# Mutating a minibinder against a tetratricopeptide repeat protein

The target is a tetratricopeptide repeat protein from Rotaria socialis, and the sequence used here may be a single domain of it. The binder is a 65-residue minibinder with three helices.

Target sequence: MGEHRKALEYYEKSLKIKEISLPETHPDLATFFIFIGGVYLKMGEYWKALEYYEKSLKIREKSRPSTPPDLATLYNNVGQLYGKMEEYSKALPFLEEALGIFGKSLPSTHINIKIVMNAIDRVKEKL

Starting binder: MTRKEEYKERAKEIEELIDKGDSPDAVFNAASSYADLAEEDEDEELEELFLKIIERVAEEFLSRN

Structure prediction before any mutation:
């Protein structure tokens, strides 16, 4: 737990510096928010993790690259987080959206396709 | 292949994403997912393996920016 707090402080310090120099919709900020959300996830602070994943999602939806594999990755992260929170009905739409996007943009053998398919199966088993 | 051997193979596959220059988000998604699965299995050694991959990609991302 102390290691997670140190990592959190380091990431937040870096984020503060980057927010000064970057546009508010810069894709690097979206990645920073994912890493911070990941630390909160490991600390068991799921609502904080969700808050940061949603900050990332807002950027990814607005910045709109022509190929959104990072958007699909984020949908998968949110869906899996809802699964950890036992919010399975909320998890499933995010995971299915992620799979749809991954299927259009990644080879079928890609590890992230395998991951999202497994997550969908596990959530459906709980429903 | 044992479940432990499978997870170690997945860790090598995820680190190859870093070597290929894949997005940090893709690396995080894969490593975080397997860390959660290892945690469910109560395998602290495997969980730490995937958490260290996350630390690596985060540090490389921060040093780049």
């Amino acid at each position: 737990m102390g290691e997670h707090r140190k990592a959190l402080e380091y990431y937040e310090k870096s984020l503060k510096i980057k927010e000064i120099s970057l546009p508010e919709t810069h894709p690097d900020l979206a990645t920073f928010f994912i890493f911070i959300g990941g630390v909160y996830l490991k600390m068991g602070e799921y609502w904080k993790a969700l808050e940061y994943y949603e900050k990332s999602l807002k950027i990814r939806e607005k910045s709109r690259p022509s190929t959104p594999p990072d958007l699909a990755t984020l949908y998968n992260n949110v869906g899996q987080l809802y699964g950890k929170m036992e919010e399975y009905s909320k998890a499933l739409p995010f995971l299915e959206e992620a799979l749809g996007i991954f299927g259009k943009s990644l080879p079928s053998t890609h590890i992230n396709i395998k991951i999202v398919m497994n997550a969908i199966d596990r959530v459906k088993e709980k429903l | 292949m044992t479940r432990k051997e499978e997870y170690k193979e997945r860790a090598k596959e995820i680190e190859e994403l870093i070597d290929k220059g894949d997005s940090p988000d893709a690396v995080f998604n894969a490593a975080s997912s397997y860390a959660d699965l290892a945690e469910e299995d109560e395998d602290e050694e495997l969980e730490e393996l995937f958490l260290k991959i996350i630390e690596r990609v985060a540090e490389e991302f921060l040093s780049r920016n």

The site runs across several target helices and one loop. It includes an aromatic patch (Tyr10, Tyr11, Phe32, Phe35), a polar stretch (Thr31, Arg60, Asp70, Thr73, Asn77), a hydrophobic group (Phe102, Leu106, Ile111, Ile115) and the basic residues Lys42, Lys84 and Arg122. The binder's second helix lies across the middle, flanked by the other two.

All structures and outcomes here are predicted by a model, and none is measured. Each step mutates the running best, initially the starting binder, and is compared with it.

## Step 1: E47D

Predicted binding is essentially unchanged by E47D, in the binder's third helix. Glu47 only grazes target Lys42, whereas the shorter Asp forms a salt bridge with it. Binder Pro24 meanwhile loses contact with target Phe35. The new charge pair brings no net gain, and Glu47 stays.

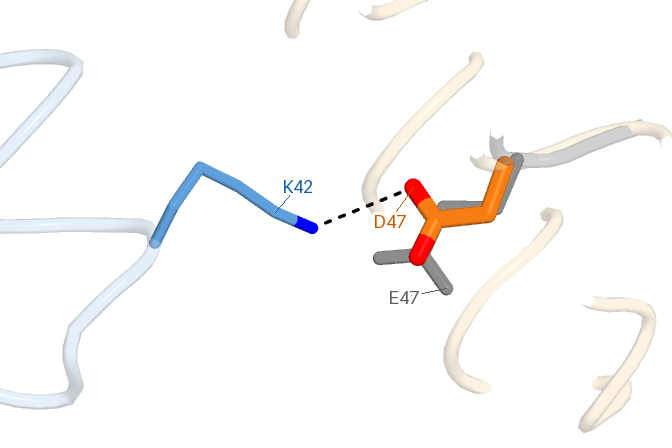
E47D beside target Lys42, with the old side chain in gray, the new one in orange and target residues in blue. Throughout, dashed lines are the polar contacts of just the one model drawn; some don't hold up in repeat predictions, and the text doesn't count them.

## Step 2: D25Q

D25Q, near the start of the second helix, is expected to reduce affinity. Binder Asp25 hydrogen-bonds to target Thr31 and forms a salt bridge with Arg60, despite lying near the like-charged Asp70. Gln removes that repulsion and hydrogen-bonds to target Arg60, Thr73 and the Asp70 backbone, but gives up the salt bridge and the Thr31 bond. The original pairing seems worth more than these neutral replacements, and Asp25 is retained.

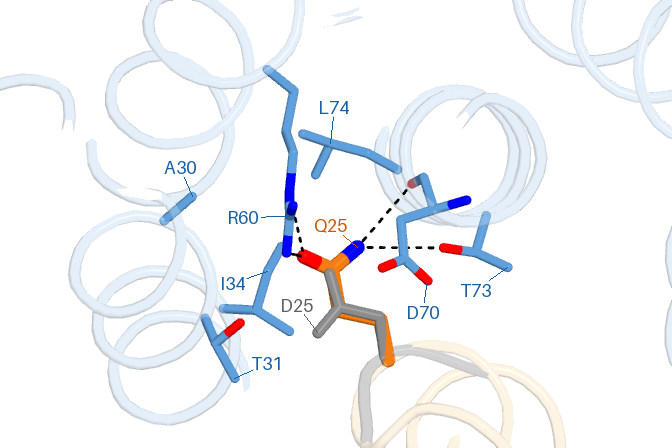
D25Q among target Thr31, Ile34, Arg60, Asp70 and Thr73.

## Step 3: D25W+L37E

With D25W+L37E, predicted affinity is far lower. The model cannot place this binder reliably, so there are no new contacts to interpret. Trp puts a bulky, uncharged ring where Asp25 meets target Thr31 and Arg60, and Glu replaces a second-helix leucine that only brushes target Asn118 and Arg122. Disruption of the Asp25 site is a plausible cause, but the mutations are not separated. Both are discarded.

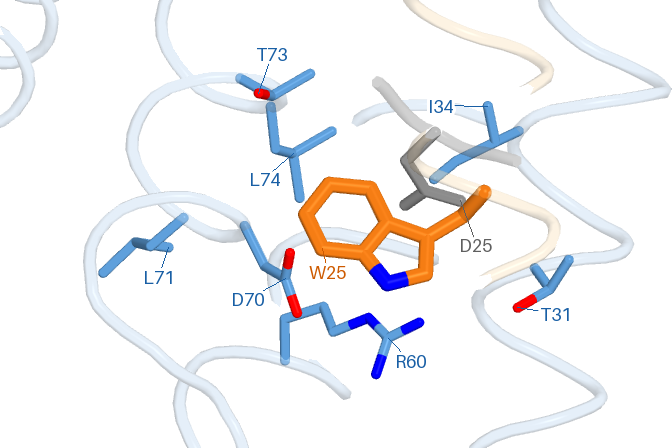
D25W with target Thr31, Ile34, Arg60 and Asp70.

## Step 4: D25H+Y34Q+D36W

Predicted binding is sharply reduced by D25H+Y34Q+D36W, all in the second helix. His25 rests against target Ile34 and Leu74 without the Thr31 bond or the Arg60 salt bridge. Gln34 keeps little of the tyrosine's contact with target Ile111 and Ile115. Trp36 lies against target Leu41, Gln80, Leu81 and Lys84, at the cost of salt bridges to Lys42 and Lys84. Any of these losses could contribute, and the running best stands.

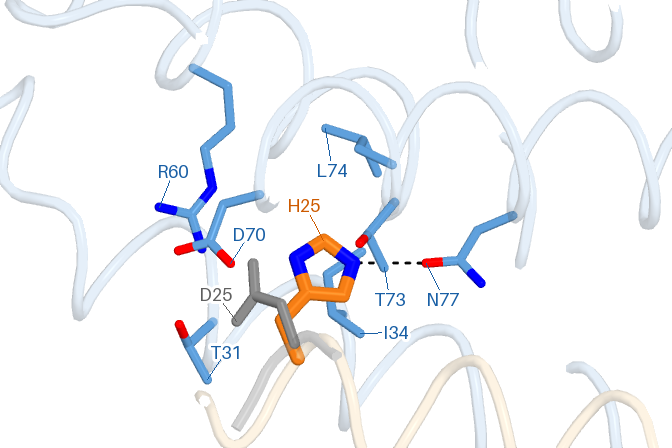
D25H near target Thr31, Ile34, Arg60 and Leu74.

## Step 5: S23A+N29L

S23A+N29L is expected to reduce affinity greatly. Binder Ser23, in the loop before the second helix, loses its hydrogen bond to target Asp70 on becoming Ala. Binder Asn29 hydrogen-bonds to target Asn76 and Asn112, whereas Leu29 touches Ile111 in a different binding pose. Removing both polar groups may leave the helix without the bonds that position it. Neither mutation is kept.

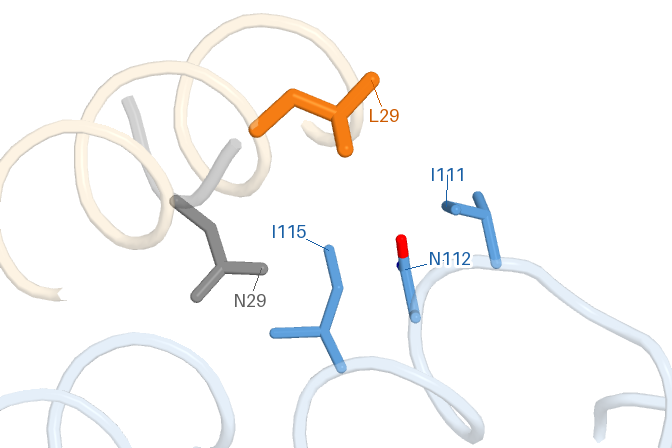
N29L with target Ile111, Asn112 and Ile115, the old binder laid onto the new pose.

## Step 6: I54M

Predicted affinity is higher with I54M, in the third helix. Ile54 has no consistent contact with the target, but the longer, flexible Met reaches target Lys42, probably lying along the hydrocarbon part of its side chain. Elsewhere, binder Asn29 gains a hydrogen bond to target Asn77, while binder Ala26 loses its backbone bond to Asn112. The benefit may therefore reflect both the new contact and a small resettling of the interface. This design becomes the running best.

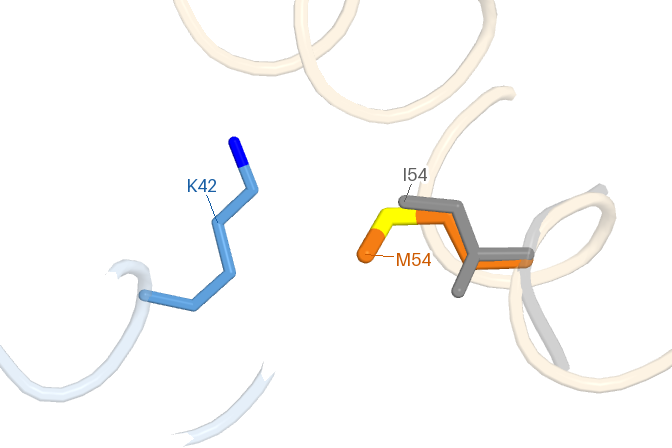
I54M next to target Lys42.

## Step 7: S32D+S33Q+N65Q

S32D+S33Q+N65Q lowers predicted affinity. In the second helix, Asp32 turns the serine's side-chain hydrogen bond to target Lys42 into a salt bridge, and Gln33 keeps the bond to target Gln80 and the contact with Ile115. At the binder's C-terminus, Gln65 touches target Lys18 as Asn did. The contacts do not explain the decline, and the mutations are dropped.

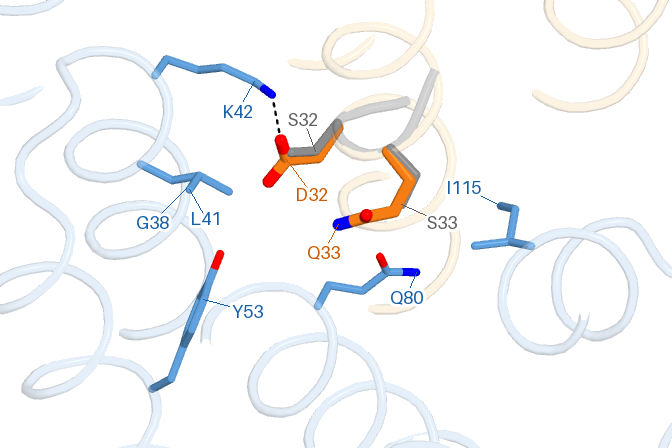
S32D and S33Q with target Leu41, Lys42, Gln80 and Ile115.

## Step 8: S32L

S32L leaves predicted binding about where it was. Binder Ser32 hydrogen-bonds to target Lys42, while Leu makes nonpolar contact with Leu41 and Lys42. Binder Glu39 and Glu47 pick up salt bridges to that lysine, and Met54 loses touch with it. The exchanges appear to cancel, and Ser32 stays.

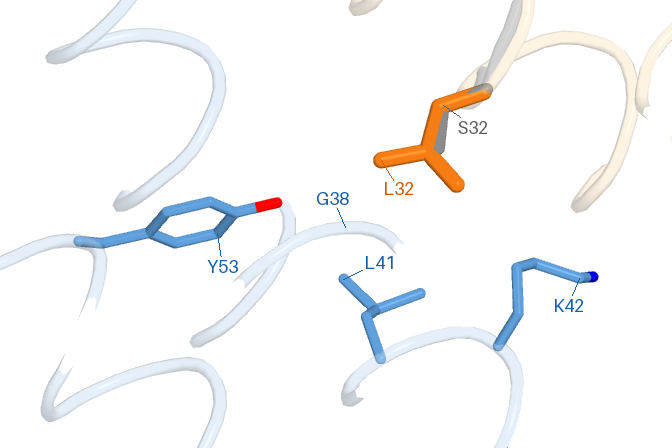
S32L beside target Gly38, Leu41, Lys42 and Tyr53.

## Step 9: A26L+N29S

A26L+N29S, in the second helix, is expected to enhance affinity. Ala26 scarcely reaches the target, but Leu settles against target Pro69, Phe102, Leu106 and Asn112, and its backbone hydrogen-bonds to Asn112. Ser29 preserves the bond to target Asn77 with a smaller side chain. Binder Phe28 and Val57 also gain contacts with target Gly38 and Phe35, respectively. Filling a largely hydrophobic pocket is an attractive explanation, though neither mutation is tested alone. Both join the running best.

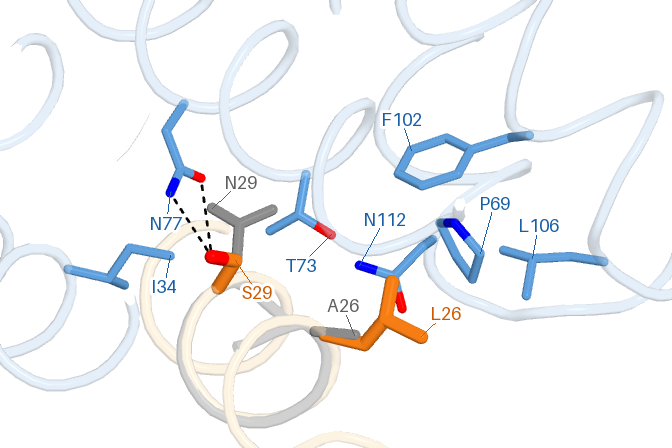
A26L and N29S with target Pro69, Asn77, Phe102, Leu106 and Asn112.

## Step 10: D25E+L26I

Predicted binding is reduced with D25E+L26I. Binder Glu25 keeps the bonds to target Thr31 and Arg60, but Ile26 loses the leucine's contacts with target Phe102 and Leu106 and only skims Pro69, Thr73 and Asn112. Binder Glu13 and Asp22 also lose their links to target Lys114 and His110. Ile branches closer to the backbone and may fit the pocket poorly, although the longer acid could also be responsible. The pair is set aside.

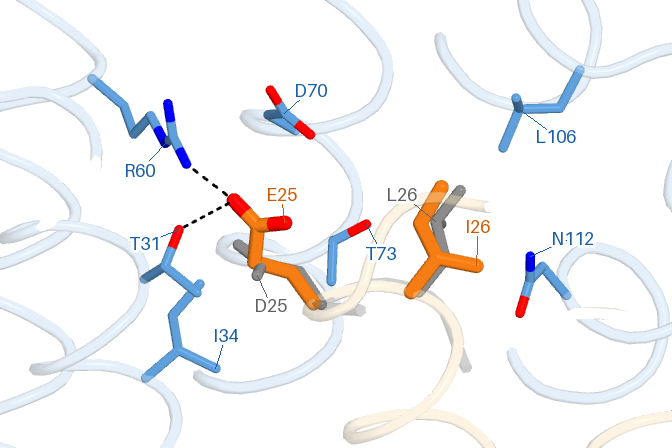
D25E and L26I with target Thr31, Arg60, Asp70, Leu106 and Asn112.

## Step 11: S33Y

S33Y makes no clear difference to predicted affinity. Binder Ser33 hydrogen-bonds to target Gln80 and touches Ile115, while Tyr lies against both without the hydrogen bond. There seems to be room for a ring here but no reward for it, so Ser33 remains.

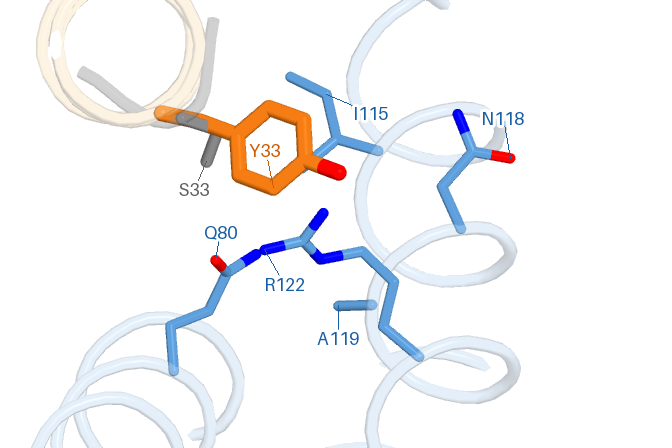
S33Y near target Gln80, Ile115, Asn118 and Arg122.

## Step 12: F61W

With F61W, late in the third helix, predicted binding holds steady. Trp meets the same target residues as Phe: Asp28, Thr31, Phe32 and Phe35. This partly aromatic surface appears to accept either ring, and the running best keeps Phe61.

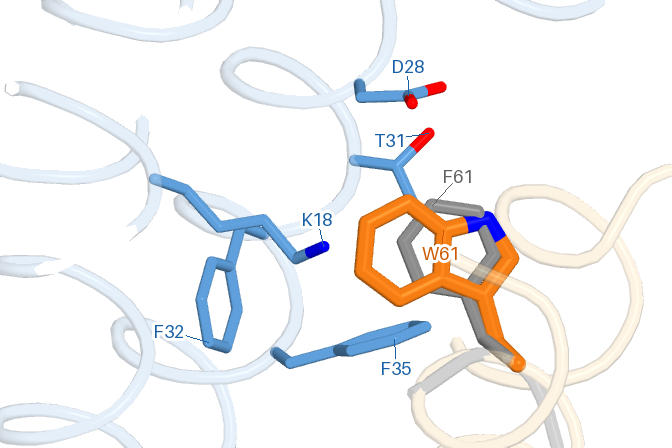
F61W against target Asp28, Thr31, Phe32 and Phe35.

## Step 13: D25E

D25E alone is expected to reduce affinity. Glu retains the hydrogen bond to target Thr31 and the salt bridge with Arg60, but no longer rests against Asp70, though the like charges remain close. Binder Pro24 and Phe28 lose their contacts with target Thr31 and Ile34, respectively. The extra methylene probably nudges the start of the helix out of place, suggesting that length matters as well as charge. It also means that the decline in step 10 cannot simply be assigned to L26I. Asp25 stays.

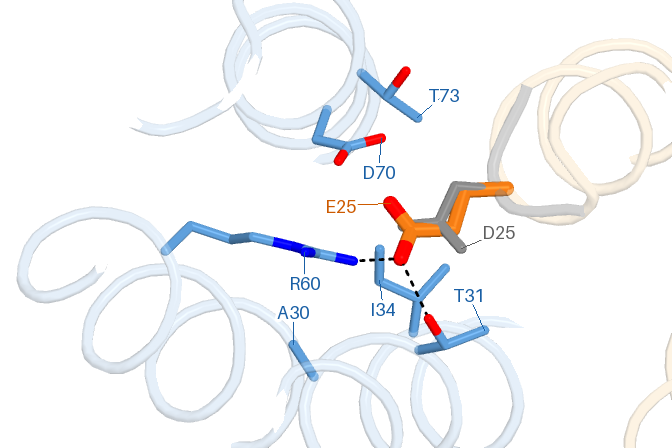
D25E among target Thr31, Ile34, Arg60 and Asp70.

## Step 14: P24A+L51V+F61W

Predicted affinity is much the same after P24A+L51V+F61W. At the start of the second helix, Ala24 loosens the proline's contact with target Thr31. In the third helix, Val51 loses the leucine's contact with target Lys42 and hardly reaches His4, while Trp61 keeps the partners of Phe. The trimmed contacts seem to matter little in this combination, which is not carried forward.

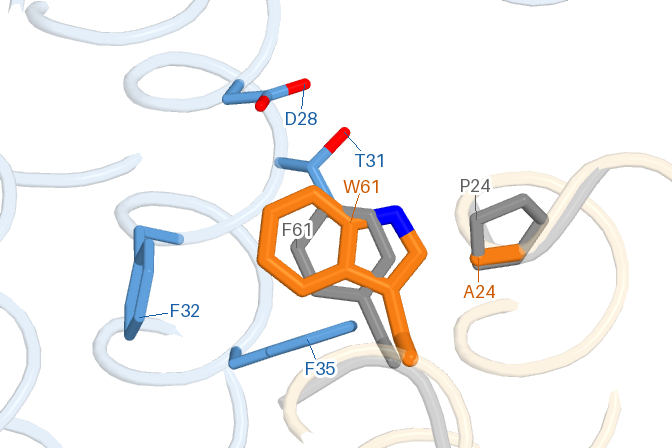
F61W and P24A with target Asp28, Thr31, Phe32 and Phe35.

## Step 15: P24F+L26Y

P24F+L26Y brings a large drop in predicted affinity. Despite their size, both rings make only glancing contact: Phe24 with target Thr31 and Phe35, and Tyr26 with target Thr73, Leu106 and Asn112. The leucine's fit against target Pro69 and Phe102 disappears, along with its backbone bond to Asn112 and the binder's links to His110 and Lys114. One or both rings may be too bulky for this end of the helix to seat. Both are rejected.

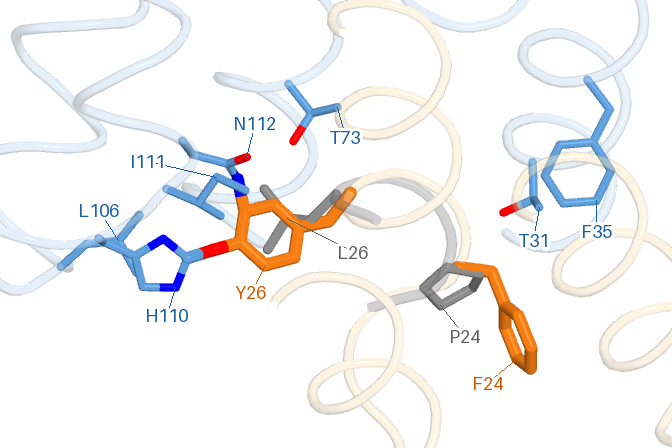
L26Y and P24F with target Thr31, Phe35, Thr73, Leu106 and Asn112.

## Step 16: Y34M

Predicted binding is effectively unchanged with Y34M. Binder Tyr34 spans target Ile111 and Ile115, whereas Met reaches only Ile115. Binder Ser33 also loses its bond to target Gln80. A hydrophobic side chain against Ile115 may be enough here, but Met offers no advantage and Tyr34 is kept.

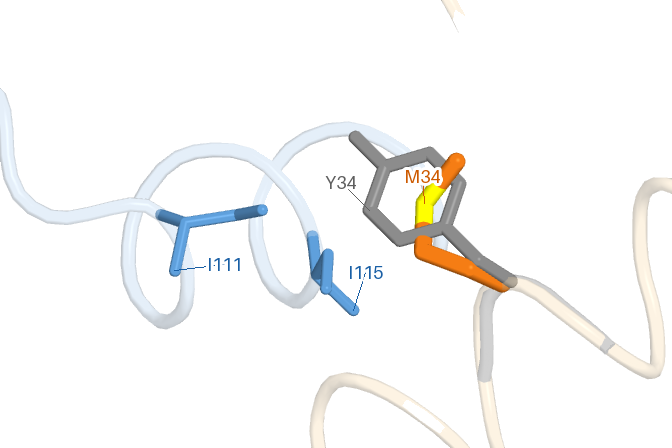
Y34M beside target Ile111 and Ile115.

## Step 17: D36S

D36S neither raises nor lowers predicted affinity appreciably. Ser gives up the salt bridges from binder Asp36 to target Lys42 and Lys84. Binder Ser32 also loses its bonds to Lys42, and binder Glu39 lets go of Lys84. However, Glu39 and binder Glu47 now pair with Lys42, so neighbouring acids appear able to compensate. The running best retains Asp36.

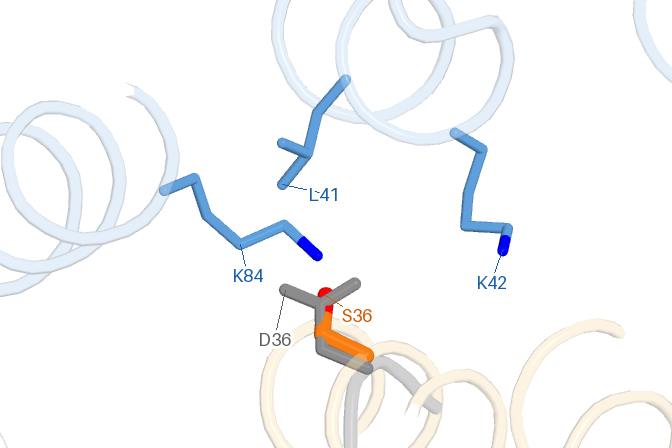
D36S near target Leu41, Lys42 and Lys84.

## Step 18: D22E+F61W+L62I

Predicted binding is improved by D22E+F61W+L62I. In the binder's first loop, Glu22 keeps the aspartate's hydrogen bond to target His110, and in the third helix Trp61 keeps the contacts of Phe. Ile62 touches target Tyr10 in addition to the leucine's partners, Tyr11 and Phe32, while binder Val57 loses contact with target Phe35. Fuller coverage of the aromatic patch may help. F61W alone is neutral in step 12, which points to the other mutations or to the combination without singling one out. All three are carried forward.

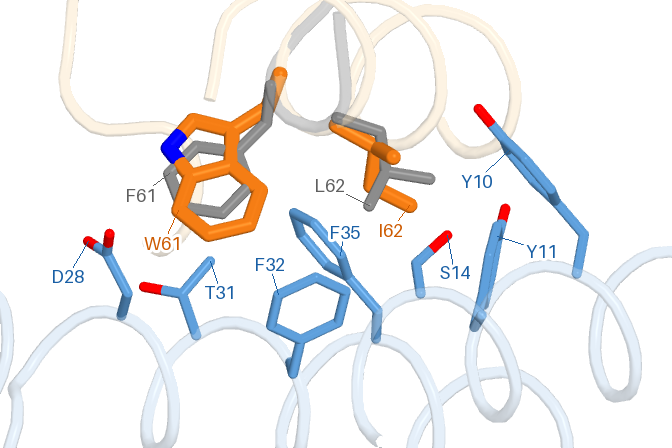
F61W and L62I against target Tyr10, Tyr11, Thr31, Phe32 and Phe35.

## The final design

The best design overall comes from step 18 and carries D22E+A26L+N29S+I54M+F61W+L62I. Its predicted affinity is far higher than that of the starting binder, and its interface is modelled with confidence.

Final binder: MTRKEEYKERAKEIEELIDKGESPDLVFSAASSYADLAEEDEDEELEELFLKIMERVAEEWISRN

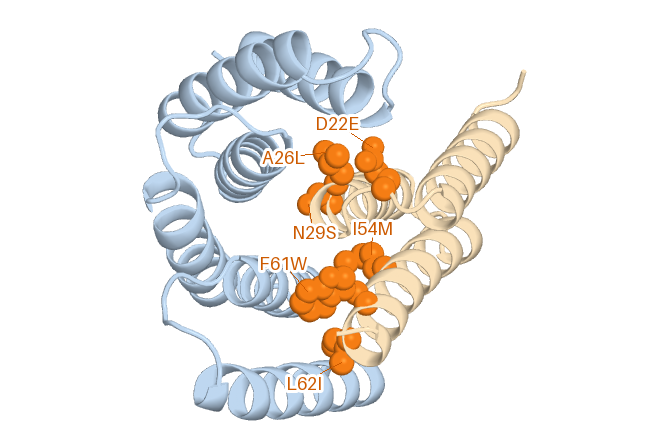
The whole final complex, with the target in pale blue, the binder in pale orange and the side chains that differ from the start as orange spheres.

## What the predictions favor for this target

The start of the binder's second helix looks the most demanding. The predictions favor Asp at binder position 25, bonded to target Thr31 and Arg60, and even Gln or Glu lowers predicted affinity. They favor Leu26 in the pocket formed by target Pro69, Phe102 and Leu106, together with a small polar Ser29 facing target Asn77. Binder Ser23 supplies a hydrogen bond to target Asp70.

On the third helix, they favor Met54 against target Lys42, Phe or Trp at position 61 over target Phe32 and Phe35, and an aliphatic residue at 62 against target Tyr10 and Tyr11. Across the interface, Tyr or Met at binder position 34 covers target Ile115. Binder acids at 36, 39 and 40 complement target Lys42, Lys84 and Arg122, although Asp36 is replaceable and an added salt bridge to Lys42 gives no predicted gain by itself.

The predictions argue against replacing Asp25, putting aromatic rings at positions 24 and 26 together, or removing the polar groups at 23 and 29 together. Positions 32 and 33 each accept a larger side chain, Leu and Tyr respectively, but neither is expected to enhance affinity.